# Side-chain replacements in a minibinder against a Tilletia barrel protein

Our target was a stress-response A/B barrel domain-containing protein from Tilletia: MVFIHVVLVKVKPEVASSKLDEFIAHVDSLKSLDVVKEKCTAVGHGPPVIADRAQGFDYGLYTHFNSRADYEVYRDDPAHRDFVRTILAPNTDSVLAYDFDNP

We started from this 80-residue minibinder: NRNERALAKILRILKKMPISDRRKRFAVSYLERRFREGKRTGNIPQMKERARAFIRYLAKKAGNDKELERRLNRIVAELQ

Predicted structure:
Amino acid sequence: MVFIHVVLVKVKPEVASSKLDEFIAHVDSLKSLDVVKEKCTAVGHGPPVIADRAQGFDYGLYTHFNSRADYEVYRDDPAHRDFVRTILAPNTDSVLAYDFDNP
Amino acid sequence: NRNERALAKILRILKKMPISDRRKRFAVSYLERRFREGKRTGNIPQMKERARAFIRYLAKKAGNDKELERRLNRIVAELQ
Repeated sequence: MVFIHVVLVKVKPEVASSKLDEFIAHVDSLKSLDVVKEKCTAVGHGPPVIADRAQGFDYGLYTHFNSRADYEVYRDDPAHRDFVRTILAPNTDSVLAYDFDNP
Repeated sequence: NRNERALAKILRILKKMPISDRRKRFAVSYLERRFREGKRTGNIPQMKERARAFIRYLAKKAGNDKELERRLNRIVAELQ
């Protein structure tokens, strides 16, 4: 069974125009967190393939877990919380989180 | 309409740029969002300013291609 965590964002104009590569590299650095290595079964990120259907979101990130409990460990992990506070929140105008399981 | 044609010209030029596929895909989404927001809000000066700033960033990543930047900015100037 899999718990699936999807995050879509709208990147701030000033970030896109001055430090887009740095933002993407910081998103990619999520793969290096101990909690991600231990709990996630898949991690990926990228811009939309079909921009017209993306409702203005211009970057996405997903993490997969074996269980909701593993996701909750990730959710509450201090390194992951730091990622949200210092990388996602200050660099984006909008964040959509969409979670579901595949029992 | 004029803005849709201008966006199509910009996207065609972006497709040929010597930049990563990830940057090209992001650029398409980002510029479409700028144009939609400008149309929705009527704030055309802000739309153009943000588009030009992003185009400058892309031109730097494409080997500081100032001619390409000028071509794209002429198209942006036509937006209404």

The binder's second and third helices faced a site spanning target residues Lys10 to Ile24 and Pro47 to Tyr59, where nonpolar side chains lay among charged ones. Every structure and binding outcome here was computed rather than measured. Each mutant was built on, and compared with, the current lead, the best design up to that point.

## Alanine in place of Ser29

We began on binder helix 2, where Ser29 rested against the target's Pro48 and Asp58. Swapping in alanine was predicted to make a much stronger binder, and this became the current lead. Alanine kept both contacts, while binder Glu32 gained a hydrogen bond to the target backbone and Tyr57 lost one. A methyl group was probably cheaper to bury than a hydroxyl, which must shed water.

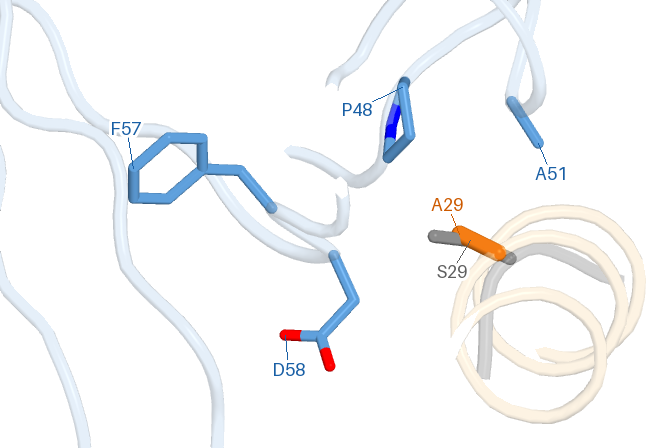
Alanine (orange) in place of Ser29 (gray), with target Pro48 and Asp58 in blue. Only one of the repeated predictions is pictured each time, with dashes for its possible hydrogen bonds; the discussion ignores those that don't recur across predictions.

## Asparagine in place of Tyr30

Next door, binder Tyr30 lay against target Pro13 and Ala16. With asparagine there, the modelled consequence for complex formation was a large loss. Asparagine only grazed target Ala16 and Asp58, suggesting that a short polar group could not cover this nonpolar patch.

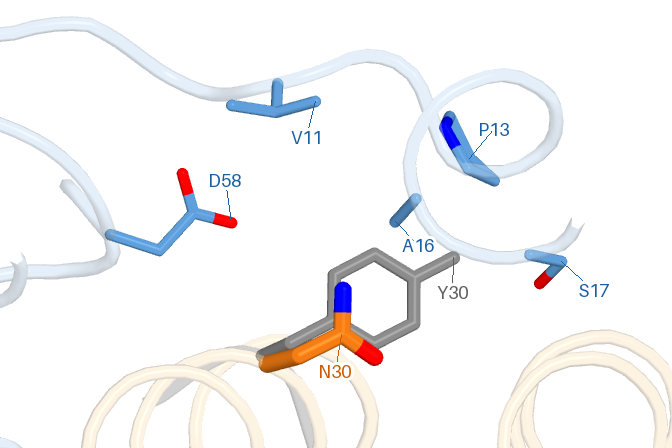
Asparagine in place of Tyr30, near target Pro13, Ala16 and Asp58.

## Leucine in place of Phe26

Phe26, on binder helix 2, nestled among target Val11, Ala16, Leu20, Pro47 and Asp58. The leucine mutant was computed to be strongly affinity-lowering. Leucine retained only Pro47 and met target Ile24 and Tyr59 instead. Apparently the pocket required a particular shape as well as hydrophobicity.

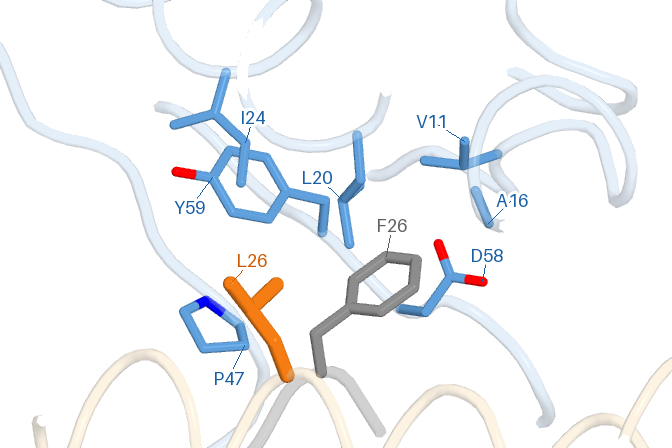
Leucine in place of Phe26, among target Val11, Ile24, Pro47 and Tyr59.

## Lysine in place of Arg50

Over on binder helix 3, Arg50 leaned on target Pro13. Lysine here was likely a wash, by prediction. It made the same contact, which presumably either long side chain could supply.

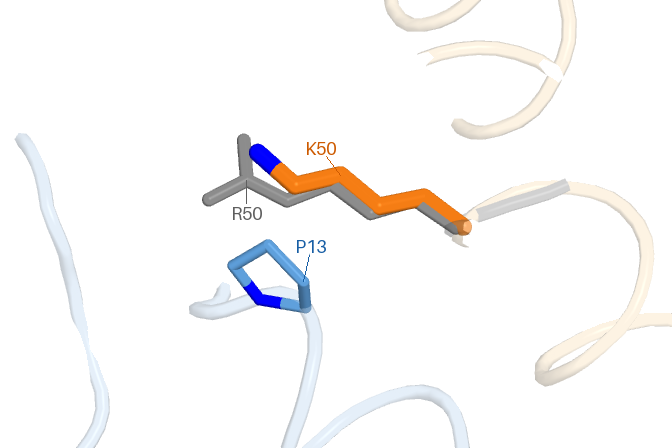
Lysine in place of Arg50, beside target Pro13.

## Phenylalanine in place of Arg25

Back on helix 2, binder Arg25 touched target Pro47 and Val49. Swapping in phenylalanine was expected to leave an about equally good binder. The ring met the same loop residues, so the charge seemed dispensable.

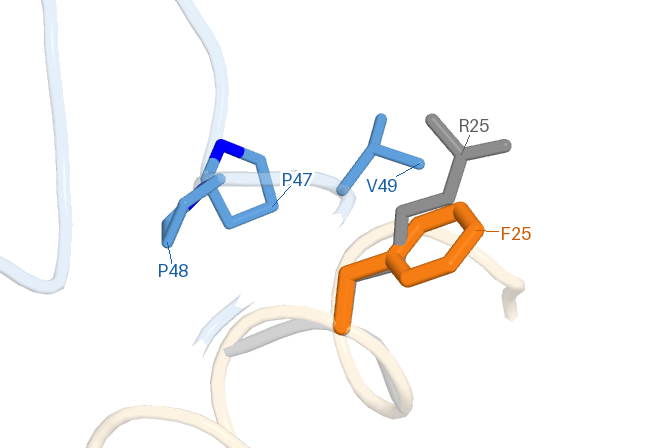
Phenylalanine in place of Arg25, beside target Pro47 and Val49.

## Tryptophan in place of Phe26

This mutant put tryptophan at binder position 26, where phenylalanine had filled the pocket around target Val11, Ala16 and Leu20. The predicted result was a heavy loss for complex formation. No reliable bound arrangement emerged, so we could only suspect that the double ring was too bulky.

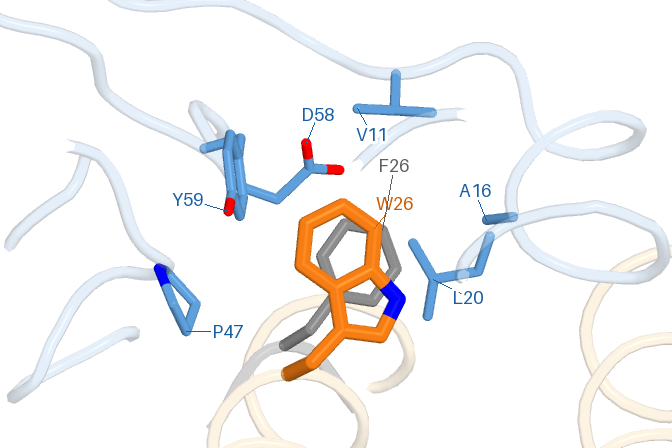
Tryptophan in place of Phe26, with target Val11, Ala16 and Leu20.

## Serine in place of Arg22

Arg22, early in binder helix 2, lay across target Ile24 and Pro47. The serine mutant was modelled as affinity-preserving. Serine scarcely reached Pro47, while binder Tyr57 regained a hydrogen bond to the backbone of target Leu20. The long arginine apparently offered little net benefit.

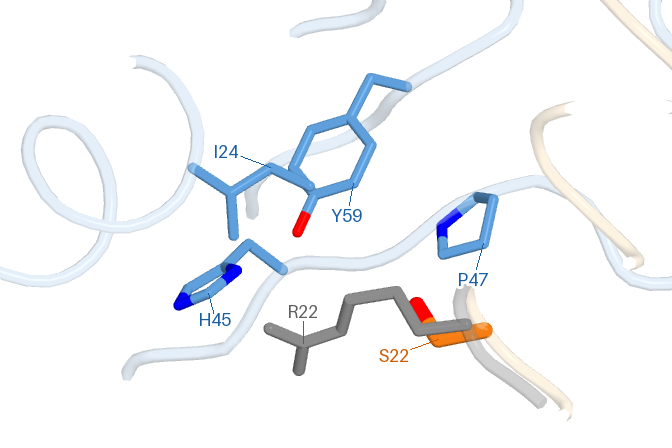
Serine in place of Arg22, near target Ile24 and Pro47.

## Leucine in place of Arg33

Farther along that helix, binder Arg33 touched target Lys10, hydrogen-bonded to the backbones of Val11 and Gly56, and formed a salt bridge with Asp58. Leucine was predicted to be a major setback. It contacted target Ala51, Gly56 and Asp58, but a hydrocarbon cannot make those polar bonds, which probably explained the loss. Binder Arg22 and Arg25 also slipped off target Pro47.

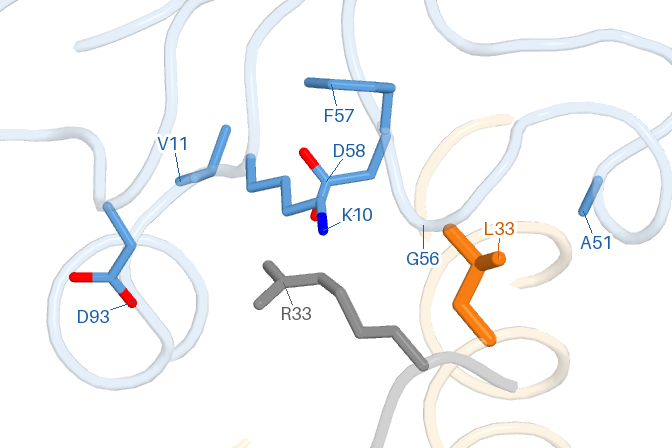
Leucine in place of Arg33, with target Val11, Gly56 and Asp58.

## Threonine in place of Arg22

The current lead still had Arg22 against target Ile24 and Pro47. Swapping in threonine gave a stronger predicted binder, and the replacement was carried forward. Threonine held Pro47, and binder Tyr57 gained a hydrogen bond to target Asp21. Perhaps its methyl group supplied packing that serine lacked, without the cost of immobilizing a flexible arginine.

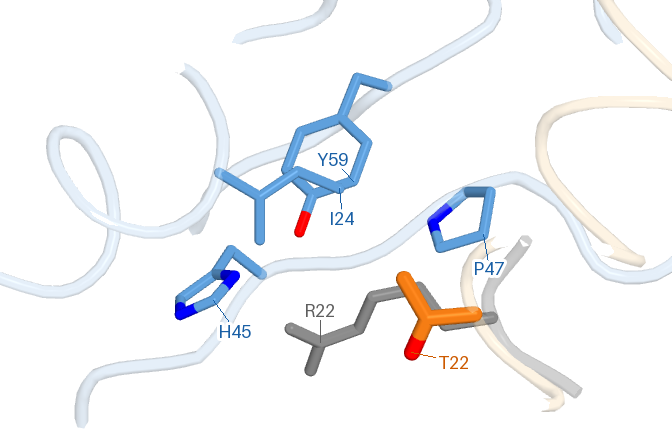
Threonine in place of Arg22, near target Ile24 and Pro47.

## Lysine in place of Glu32, glutamine in place of Arg34

On binder helix 2, Glu32 hydrogen-bonded to the backbone of target Asp52, and Arg34 brushed target Pro13. Lysine and glutamine together brought a computed gain in complex formation, and this mutant became the current lead. Lys32 formed a salt bridge with Asp52, while Gln34 remained marginal. Trading like charges for opposite ones was a plausible reason, but neither replacement was tested alone.

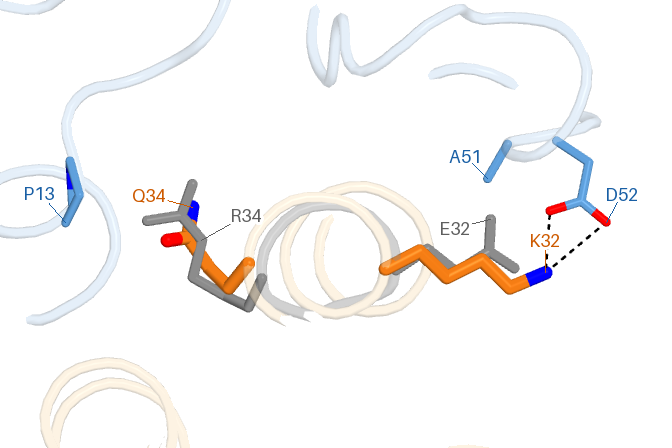
Lysine in place of Glu32 and glutamine in place of Arg34, with target Asp52 and Pro13.

## Glutamate in place of Tyr30, isoleucine in place of Arg33

Recall that binder Tyr30 covered target Pro13 and Ala16, while Arg33 bonded to target Asp58 and nearby backbone. The mutant carrying glutamate and isoleucine was predicted to lower affinity sharply. It could not be placed dependably on the target. Either replacement might have removed something essential.

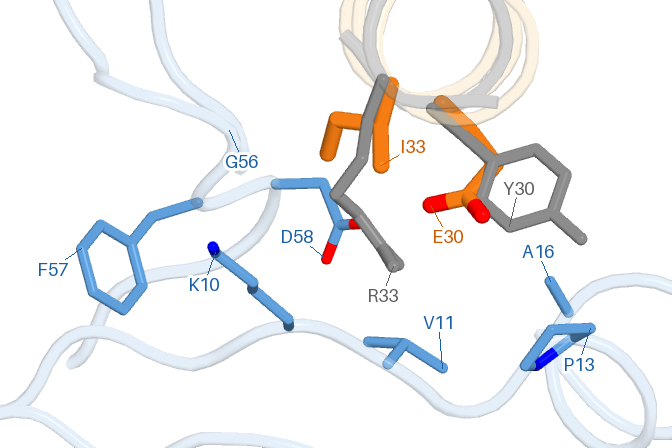
Glutamate in place of Tyr30 and isoleucine in place of Arg33, overlaid on the earlier design's pose near target Pro13, Ala16 and Asp58.

## Valine in place of Arg25, leucine in place of Tyr57

Binder Arg25 touched target Pro47. Tyr57, on binder helix 3, lay along target Ser17, Ser18 and Leu20, hydrogen-bonding to the backbones of Leu20 and Asp21. The valine and leucine pair was a likely setback for modelled binding. Val25 met target Pro47 and Val49, but Leu57 kept only Ser17. Losing tyrosine's reach and hydroxyl seemed the likelier cause, though no mutant isolated it.

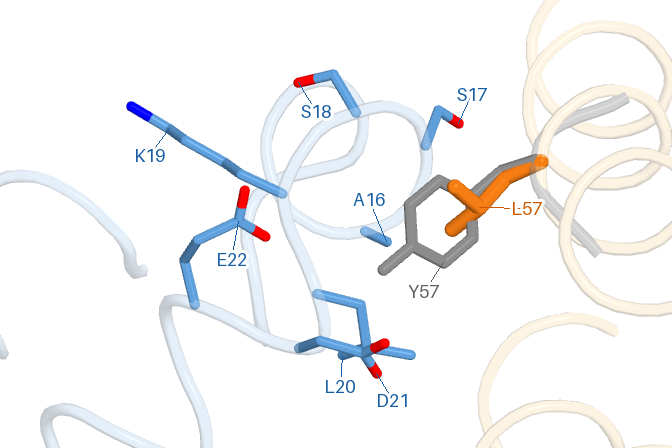
Leucine in place of Tyr57, near target Ser17, Leu20 and Asp21.

## Isoleucine in place of Arg25

Here binder Arg25, resting on target Pro47, changed alone. Swapping in isoleucine left predicted binding about as good as before. It spread across target Pro47, Pro48 and Val49, so extra nonpolar contact with this loop seemed to earn little.

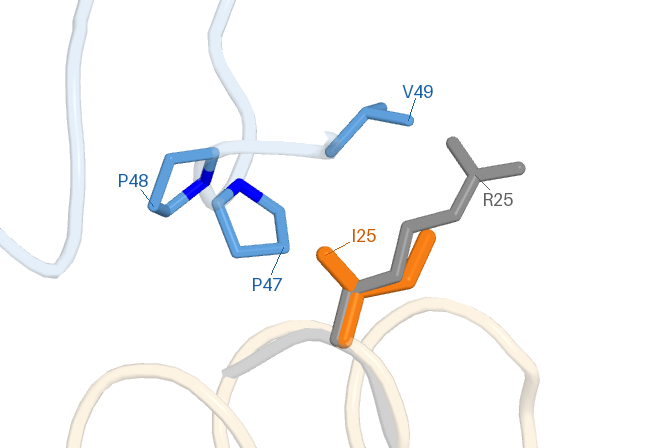
Isoleucine in place of Arg25, beside target Pro47, Pro48 and Val49.

## Leucine in place of Ile10, lysine in place of Ala53

Ile10, on binder helix 1, had no lasting target contact, and Ala53, on helix 3, skimmed target Ser17. Leucine and lysine made no appreciable difference to computed complex formation. Binder Arg25 picked up target Val49, but both new residues stayed peripheral, which probably explained the tie.

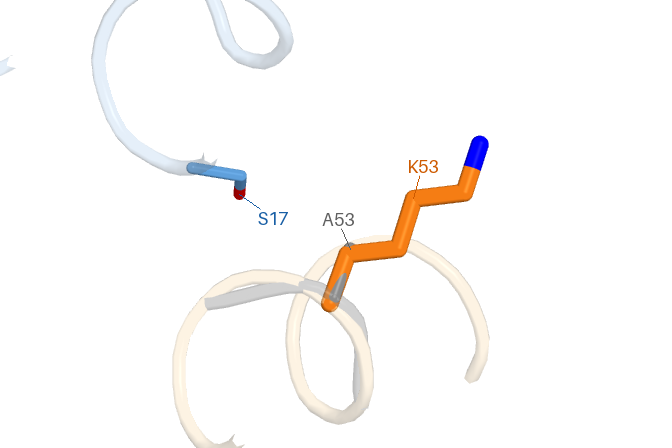
Lysine in place of Ala53, near target Ser17.

## Methionine in place of Phe26

We returned to binder Phe26, whose partners included target Val11, Ala16 and Asp58. The methionine mutant was modelled as markedly affinity-lowering. It lost those partners and settled against target Leu20, Ile24, Pro47 and Tyr59. Like leucine, it seemed unable to fill the space as a flat phenyl ring did.

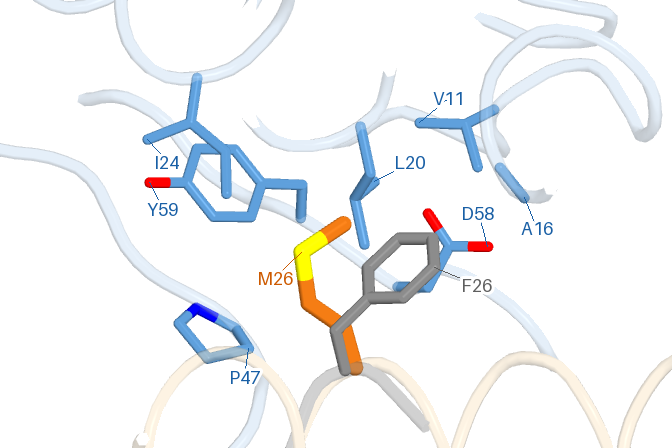
Methionine in place of Phe26, among target Leu20, Ile24, Pro47 and Tyr59.

## Tryptophan in place of Ala29

Binder Ala29 sat close against target Pro48 and Asp58. Tryptophan there was a severe predicted setback. No trustworthy complex was available to inspect, but so large a side chain may have wedged the proteins apart.

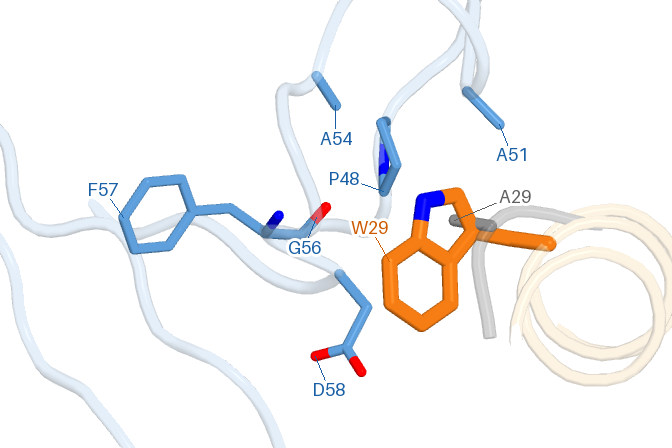
Tryptophan in place of Ala29, with target Pro48, Phe57 and Asp58.

## Glutamate in place of Tyr30

This time binder Tyr30, over target Pro13 and Ala16, changed with Arg33 intact. Swapping in glutamate was expected to leave a far weaker binder. The binding geometry was again uncertain. As with asparagine, the nonpolar patch probably lost its cover, and target Asp58 may also have repelled the new charge.

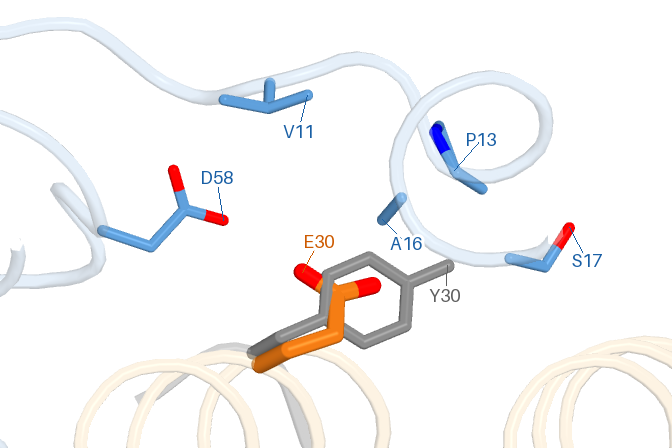
Glutamate in place of Tyr30, near target Pro13, Ala16 and Asp58.

## Thr22, Ala29, Lys32 and Gln34 together

The best design carried these four replacements and ranked far above the start in predicted binding: NRNERALAKILRILKKMPISDTRKRFAVAYLKRQFREGKRTGNIPQMKERARAFIRYLAKKAGNDKELERRLNRIVAELQ

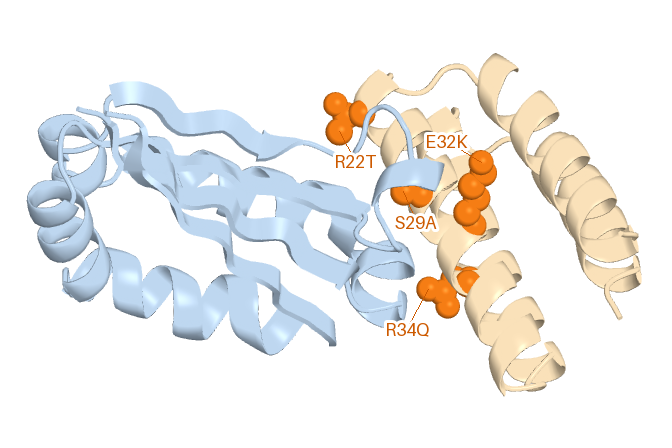
The whole complex, with the target pale blue, the binder pale orange, and the changed side chains as orange spheres.

So what did this target want? On binder helix 2, the predictions favored phenylalanine at 26 for the pocket around target Val11 and Leu20, a small alanine at 29, tyrosine at 30 over target Pro13 and Ala16, and arginine at 33 to bond with target Asp58 and the neighboring backbone. They also preferred threonine at 22. Lysine at 32 with glutamine at 34, and tyrosine at 57, had support only from paired replacements. Binder positions 10, 25, 50 and 53 tolerated changes without benefit.

The predictions argued against aliphatic or oversized side chains at binder position 26, bulk at 29, short polar or acidic residues at 30, and a plain hydrocarbon at 33.